# Mutating a nanobody against the helical surface of FlgN

The binding site on the FlgN protein poses a problem of mixed chemistry. Its helices present leucine, isoleucine, methionine and tryptophan side chains interspersed with acidic ones, so a binder must cover nonpolar surface without stranding carboxylates away from water or a polar partner.

Target sequence: MSIDTLSEKLANLMTEETNLLNSISDKEEKLQKALRENKWDDMEIIINSLSPLSLKMEKVEAERDKTFNTLKRELNKKEDDGFYAVAMHMNDKNREDCLGGYRRMKIALLKMQGITAGIDQYVRTVGETSRAVLEEVFPHRKGRIYSNRGCEKPVQADPMILNRHL

Starting nanobody: EVQLQASGGGLVQAGGSLRLSCAASGSDFRIISMAWYRQSPGKERELVAKSFLGRPTYADSVKGRFTISNDAAKNTVDLQMNSLKPEDTAVYYCNALPYDLRGFFLRFRNVWGQGTQVTVSS

A model of the two together, with the target as the first chain:
């Protein structure tokens, strides 16, 4: 593929990824509402709808990363060169499309990141409250706040930063 | 990978009790719900009891007789089945809904355990 064709493909992939991020954000906002309102059937429906979006997101992200790495090789860039260093070698139209696409994708990612972190924090908080009640009633029966498989201490998950691939 | 192991099934007389246990194993996940389902021959699998963030719900046919409880320290969910009836005869399956965080994505997986036979004789 030419640099122009790869650059156009990169811009299209960033747009597709942005649309997926926005779709995931919309469903996660509904999930967050359903969690607060104890609407268990709605939660199951929303959760089931997230799985295909997550799988598609993984595929689009892999193709974007592949396209970006191919573009770096065609430009004799180092593996650790970032998006802006590559964008400087695009024609004016493709550079504008890619810079705009990158910005929109980062904004969509940050929005989704905040919603996801809020959901995880809520799940963690409810789990700790339930465990504390059990410990008061059954003091010999310690909850899994701190140690073992499937219920760690109440630590926020360490998110892998999506923008690391941009 | 999350795996579920169900145990505690067997043969019991009507009016008797059994306790089923389901243990989850694997790494780097949180479980948002654990549940018990059952399936009789020729019928669809049906929900018996669910523990969602520690909040139980029950099928109408088992309310007041069955109790679901979870033990976060052991990563298990148990089903105490009292006042058993012949119509409770089925293969019982545990189910879990774990998730992990991959970057900023919630990844949910529906996981099923192997069945355990419960037979209630007259």
């Amino acid at each position: 593929m030419s640099i122009d064709t790869l650059s156009e493909k990169l811009a299209n992939l960033m747009t597709e990824e942005t649309n997926l991020l926005n779709s995931i954000s919309d469903k996660e906002e509904k999930l967050q509402k359903a969690l607060r309102e104890n609407k268990w059937d709605d939660m199951e429906i929303i959760i089931n709808s997230l799985s295909p979006l997550s799988l598609k997101m993984e595929k689009v992200e892999a193709e974007r990363d592949k396209t970006f790495n191919t573009l770096k090789r065609e430009l004799n860039k180092k593996e650790d060169d970032g998006f802006y260093a590559v964008a400087m070698h695009m024609n004016d139209k493709n550079r504008e499309d890619c810079l705009g696409g990158y910005r929109r994708m980062k904004i969509a990612l940050l929005k989704m990141q905040g919603i996801t972190a809020g959901i995880d924090q809520y799940v963690r908080t409810v789990g700790e409250t339930s465990r504390a009640v059990l410990e008061e009633v059954f003091p010999h029966r310690k909850g899994r706040i701190y140690s073992n498989r499937g219920c760690e201490k109440p630590v926020q998950a360490d998110p892998m930063i999506l923008n690391r691939h941009l | 990978e999350v795996q579920l192991q169900a145990s505690g099934g067997g043969l019991v007389q009507a009016g008797g009790s059994l306790r089923l246990s389901c243990a989850a194993s694997g790494s780097d996940f949180r479980i948002i719900s654990m549940a018990w389902y059952r399936q009789s021959p020729g019928k669809e699998r049906e929900l018996v009891a669910k523990s969602f963030l520690g909040r139980p719900t029950y099928a109408d046919s088992v309310k007041g007789r069955f109790t679901i409880s979870n033990d976060a320290a052991k990563n298990t969910v148990d089903l105490q089945m009292n006042s058993l009836k012949p119509e409770d005869t089925a293969v019982y399956y545990c189910n879990a809904l774990p998730y992990d965080l991959r970057g900023f994505f919630l990844r949910f997986r529906n996981v099923w355990g192997q069945g355990t036979q419960v037979t209630v004789s007259s």

Numbering runs sequentially along each chain and follows no antibody scheme. Every structure and outcome here reflects a prediction model's reading of the interface, not a laboratory measurement.

In the starting complex, the nanobody's CDR1 and CDR2 loops cover target Leu35, Trp40 and Met43, while CDR3 spreads across residues including Leu31, Ile47, Met57 and Asp120. This design is the first reference. Each mutant is built from the current reference and replaces it only by doing better.

## Ile32→Ser and Phe104→Leu

This pair is computed to be strongly unfavorable. In the reference, binder Ile32 lies against target Leu35, Met43 and Val123, while binder Phe104 meets target Gln113 and makes a backbone hydrogen bond to Thr116. The mutant cannot be placed reliably. Serine may be too small and polar for that hydrophobic patch, but either mutation could be responsible.

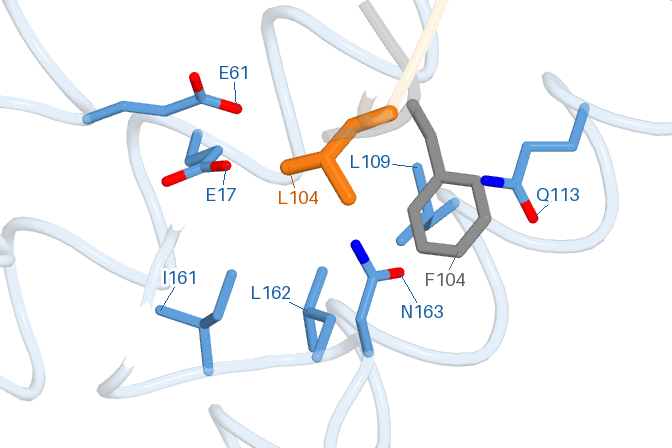
Phe104→Leu, with the old side chain gray, the new one orange, and target residues including Glu61, Leu109 and Gln113 blue. These views use one predicted model apiece and draw its polar contacts as dashes; the description keeps to bonds found in a majority of the models.

## Tyr99→His and Arg102→Lys

By the model, this mutant is far less likely to bind. Binder Tyr99 hydrogen-bonds to target Asp120 and rests on Val123, whereas binder Arg102 only grazes target Glu58. No dependable pose emerges after the change. Position 99 is the likelier cause, since the shorter histidine may not reach both partners.

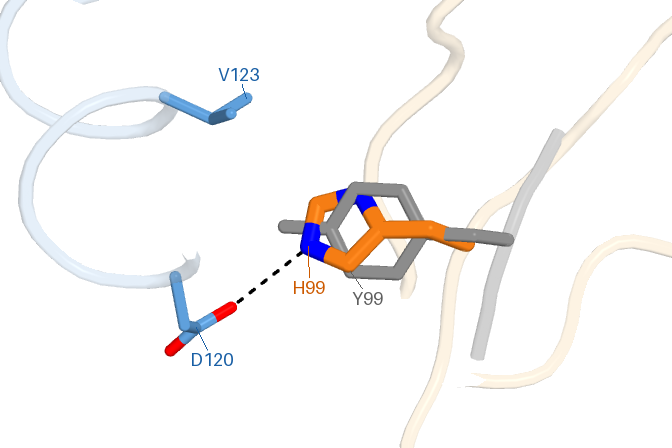
Tyr99→His with target Asp120 and Val123.

## Gly26→Ala and Leu101→Ile

Together these mutations are predicted to boost binding, and the mutant becomes the reference. Binder position 26, in CDR1, has no consistent contact either way. In CDR3, Leu101 touches target Asp120, and isoleucine adds Thr116, perhaps because its branch sits nearer the backbone. The pose also shifts: binder Phe104 gains target Ala157, and binder Phe105 loses target Leu21. Neither mutation can be credited alone.

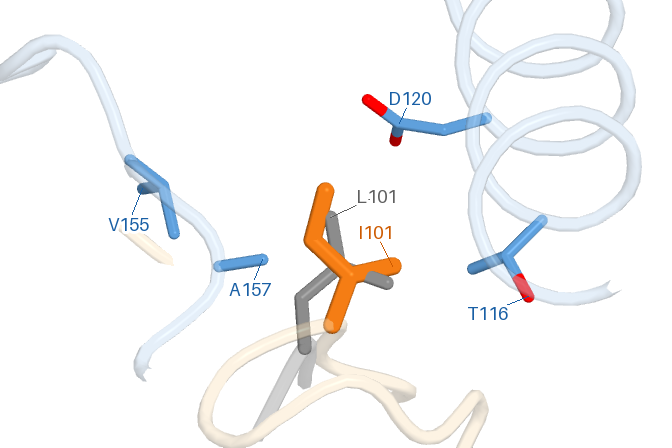
Leu101→Ile with target Thr116, Asp120, Val155 and Ala157.

## Arg30→His and Leu106→Tyr

Affinity is expected to fall sharply. Binder Arg30 forms a salt bridge with target Asp120, despite lying near the like-charged Arg124, and binder Leu106 sits against target Glu28 and Ile119. The mutant's placement is uncertain. A mostly neutral histidine would forfeit the salt bridge, and tyrosine may be too bulky for the leucine's space.

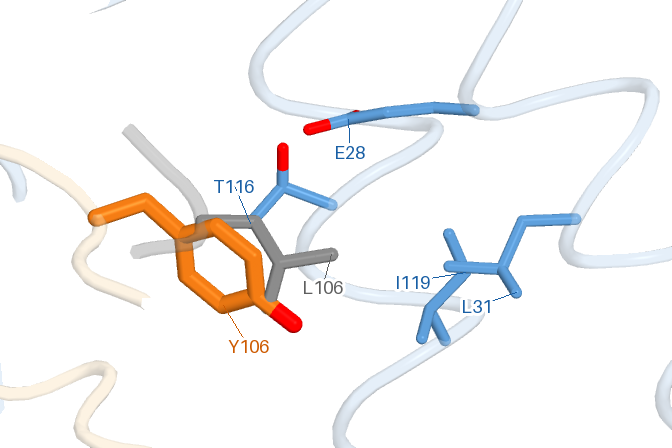
Leu106→Tyr, laid onto the reference pose, with target Glu28, Leu31, Thr116 and Ile119.

## Gly103→Arg and Leu106→Ile

Predicted binding is essentially unchanged, so the reference stays. Binder Gly103 only brushes target Asp158, while arginine forms a salt bridge with Glu61. Binder Ile106, however, merely skims target Glu28, Thr116 and Ile119, and the shifted pose separates binder Phe104 from target Ala157. The new charge pair may offset the looser packing.

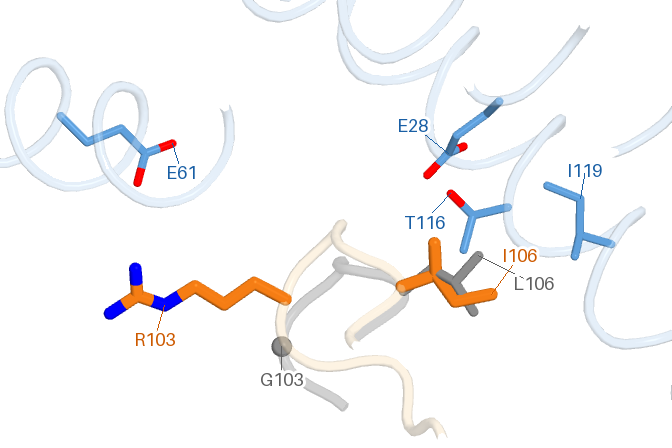
Leu106→Ile and Gly103→Arg with target Glu28, Glu61, Thr116 and Ile119, the old binder laid onto the new pose.

## Arg102→Phe and Phe105→Ile

This combination is computed to be roughly neutral and is not kept. Binder Arg102 has no stable partner in the reference, and phenylalanine finds target Asp158 as the pose shifts. At binder position 105, isoleucine retains target Met57 and Met112 but trades Ile24 for Ser54. The ring at 105 appears replaceable, at least in this pairing.

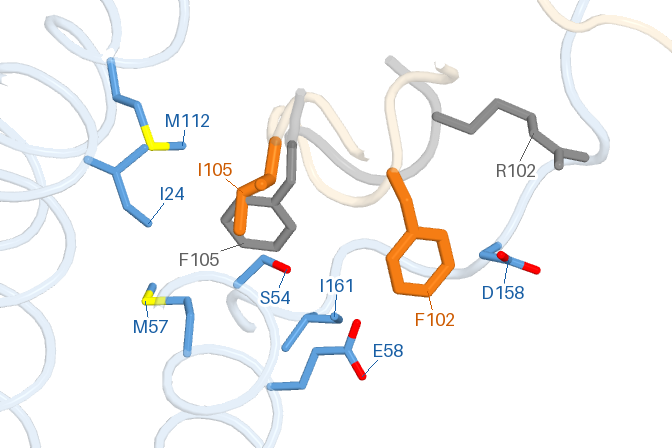
Phe105→Ile and Arg102→Phe with target residues including Ile24, Ser54, Met57, Met112 and Asp158.

## Arg55→Tyr and Pro98→Ala

The mutant is predicted to bind better and becomes the reference. In CDR2, binder Arg55 leans on target Asn38, whereas tyrosine makes only a glancing contact with Trp40. Binder position 98 has no lasting contact as either residue. The pose shifts, and binder Phe104 loses target Ala157. These contacts do not explain the gain, though removing proline might let CDR3 settle differently.

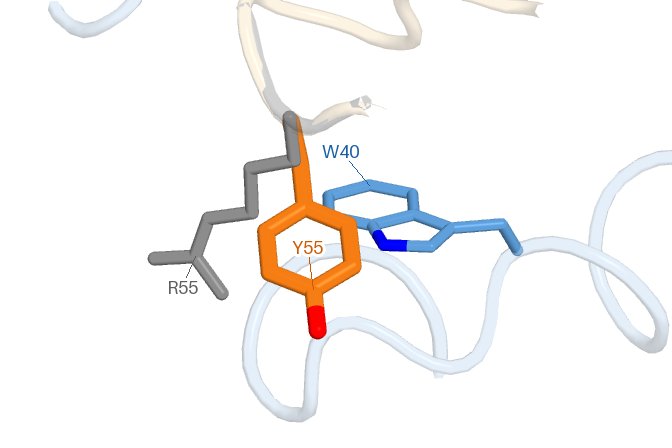
Arg55→Tyr with target Trp40, the old binder laid onto the new pose.

## Gly54→Ala and Phe108→Leu

These mutations are predicted to diminish binding greatly. Binder Gly54 just reaches target Ser130, and binder Phe108 covers target Leu31 and Ile47. The model finds no convincing arrangement for the mutant. Leucine may underfill the hydrophobic patch, or alanine may strain a CDR2 conformation that suits glycine.

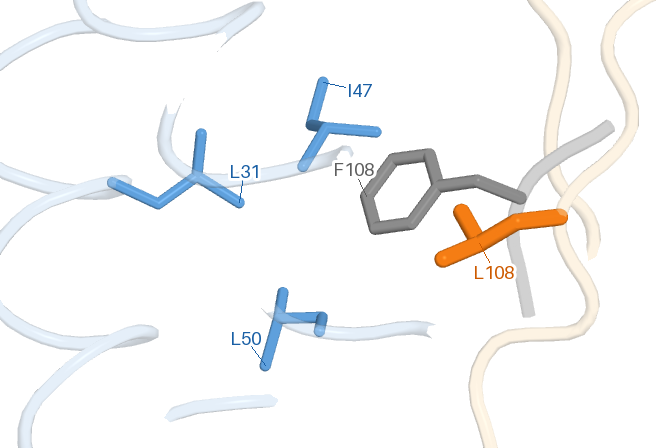
Phe108→Leu, laid onto the reference pose, with target Leu31, Ile47 and Leu50.

## Tyr55→Lys and Phe105→Gly

This pair is expected to enhance affinity, and both mutations are carried forward. Binder Lys55 lies against target Trp40 more fully than tyrosine does, and a long cationic chain generally suits an indole ring. Binder Phe105 contacts target Leu21, Ile24, Met57 and Met112, while glycine only skims Ile24, Glu28, Met112 and Thr116.

Losing that ring looks costly, but the nanobody adopts a different pose, in which its Phe104 covers target Met57, Glu61, Leu109 and Met112. Glycine may give its neighbor the room or flexibility to take over, although its effect is not separated from that of Lys55.

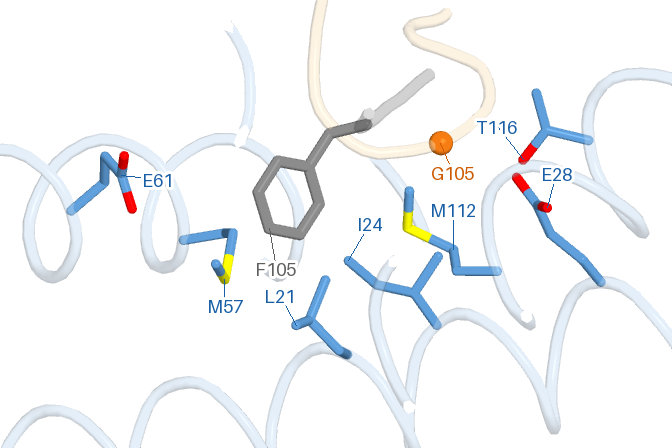
Phe105→Gly with target residues including Leu21, Ile24, Met57 and Met112.

## Arg30→Pro and Tyr99→Trp

The computed effect is highly unfavorable. Proline removes the salt bridge from binder Arg30 to target Asp120, leaving faint contacts with Asp120 and Val137. Binder Trp99 keeps the hydrogen bond to target Asp120 and rests on Ile119 and Val123. As the pose shifts, binder Leu53 loses target Val126 and binder Phe104 loses target Met112. The hydrogen bond from position 99 is evidently not enough by itself.

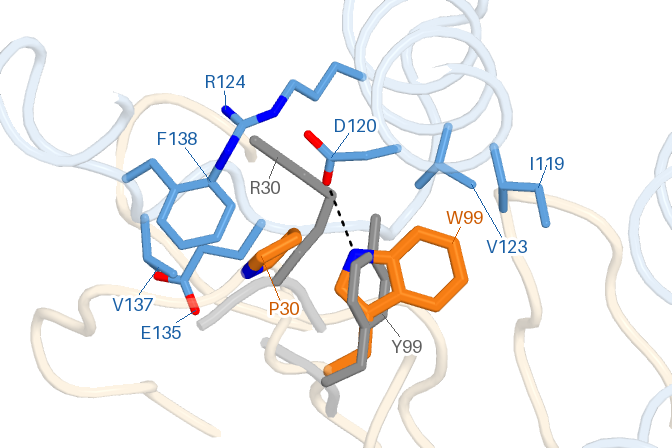
Arg30→Pro and Tyr99→Trp with target residues including Ile119, Asp120, Val123 and Arg124.

## Ile101→Arg and Phe104→Asn

This mutant is predicted to bind worse. Binder Ile101 sits against target Thr116, whereas arginine, in a different pose, hardly reaches Asp120. Of the target surface under binder Phe104, asparagine retains only Leu109. A small polar amide is plausibly a poor cover for the methionines there.

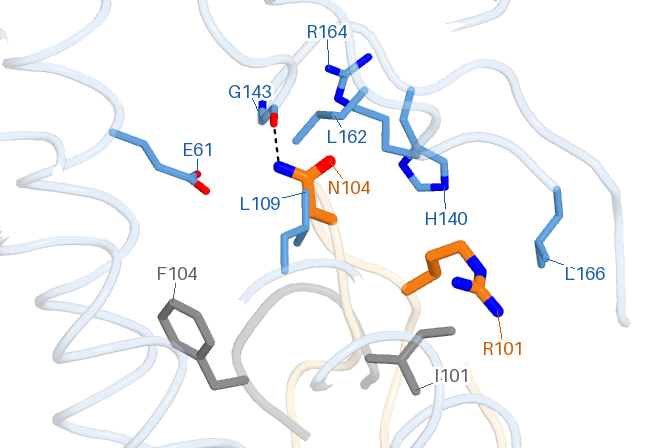
Phe104→Asn and Ile101→Arg with target residues including Glu61 and Leu109, the old binder laid onto the new pose.

## Tyr99→Glu and Leu106→Arg

Binding becomes much less likely, by the model. In the reference, binder Tyr99 engages target Asp120 and Val123, and binder Leu106 nestles among target Glu28, Thr116 and Ile119, with a backbone hydrogen bond to Glu28. The mutant has no trustworthy pose. Glutamate could repel target Asp120, and arginine would bring charge into a partly nonpolar site.

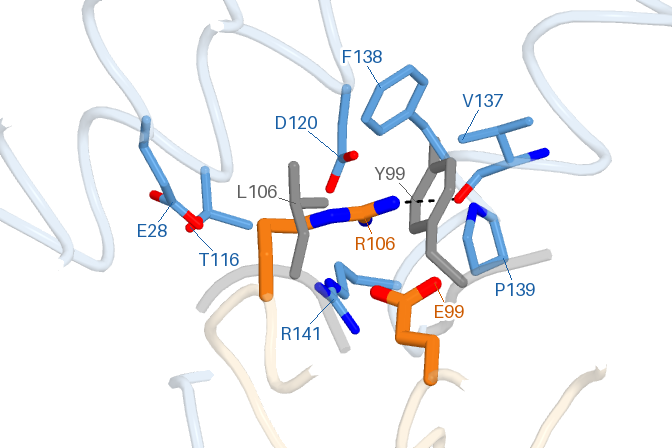
Leu106→Arg and Tyr99→Glu with target residues including Glu28, Thr116 and Asp120.

## Asp28→Gln and Tyr99→Lys

These changes are expected to reduce affinity substantially. Binder position 28 makes no persistent contact before or after. Binder Lys99 could in principle pair with target Asp120, but the pose changes and it lies against Val137 and Pro139. A complementary charge seems not to replace tyrosine's combination of ring and hydroxyl.

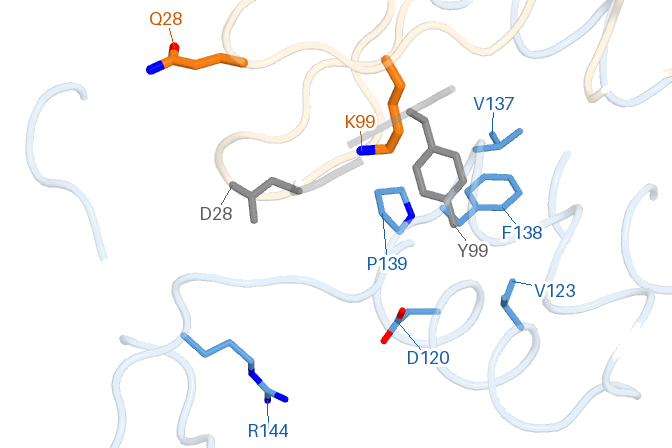
Tyr99→Lys and Asp28→Gln with target residues including Asp120, Val123, Val137 and Pro139.

## Phe52→Pro and Tyr99→Leu

Far worse binding is predicted. Binder Phe52 covers target Leu35, Trp40 and Met43, and proline would remove that aromatic surface while constraining CDR2. Leucine at binder position 99 has no hydroxyl to offer target Asp120. With the mutant's pose unresolved, either loss or both may matter.

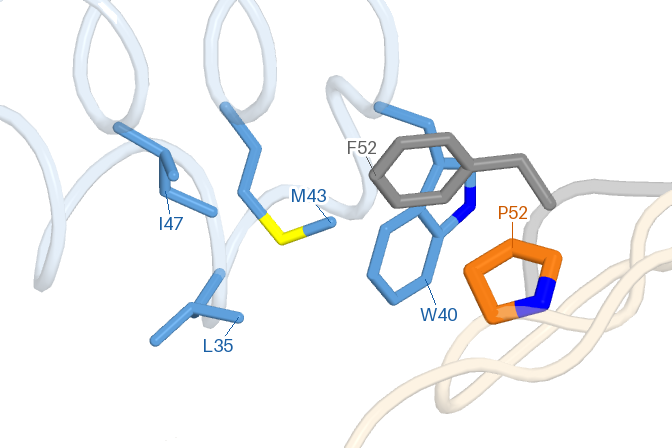
Phe52→Pro with target Leu35, Trp40, Met43 and Ile47.

## Tyr99→Leu and Phe104→Leu

This pair is computed to be very unfavorable. In a different pose, binder residue 99 leaves target Asp120 and Val123 for Pro139, and binder residue 104 leaves the target's methionine patch for Gln113. Both side chains remain hydrophobic, which suggests that ring shape, the tyrosine hydroxyl or both matter too.

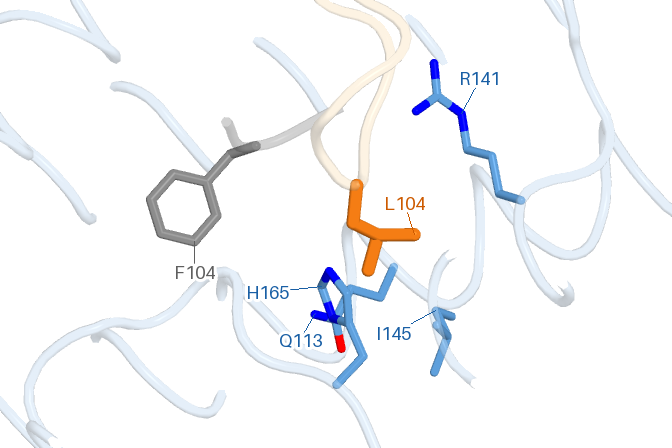
Phe104→Leu with target Gln113, Arg141, Ile145 and His165, the old binder laid onto the new pose.

## What FlgN wants from a binder

The best design is the reference established by Tyr55→Lys and Phe105→Gly. Relative to the start, it carries Gly26→Ala, Arg55→Lys, Pro98→Ala, Leu101→Ile and Phe105→Gly. It is predicted to bind far better, and its interface is modelled with confidence.

Final nanobody: EVQLQASGGGLVQAGGSLRLSCAASASDFRIISMAWYRQSPGKERELVAKSFLGKPTYADSVKGRFTISNDAAKNTVDLQMNSLKPEDTAVYYCNALAYDIRGFGLRFRNVWGQGTQVTVSS

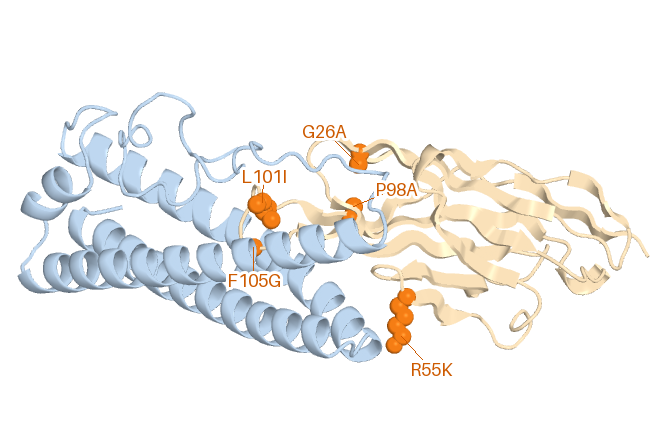
The final complex, with the target pale blue, the binder pale orange and side chains that differ from the start as orange spheres.

The predictions favor aromatic cover for the target's hydrophobic patches: binder Phe52 on Leu35, Trp40 and Met43, binder Phe104 on Met57, Leu109 and Met112, and binder Phe108 on Leu31, Ile47 and Leu50. Aliphatic binder residues Ile32, Leu53, Leu97, Ile101 and Leu106 fill in around them.

At target Asp120, they favor a salt bridge from binder Arg30 together with a hydrogen bond from Tyr99. Binder Arg107 supplies another charge pair, with target Glu58. Binder positions 55 and 105 are more adaptable, and the best combination tried is lysine against target Trp40 with glycine next to Phe104.

The predictions argue against shrinking the phenylalanines at 52, 104 and 108, removing the charge at 30, or placing a bulky or charged residue at 106. Because the mutations come in pairs, each of these preferences is an inference. The most consistent concerns Tyr99: every mutant that replaces it, whether with an aromatic, charged or aliphatic residue, is predicted to bind far worse.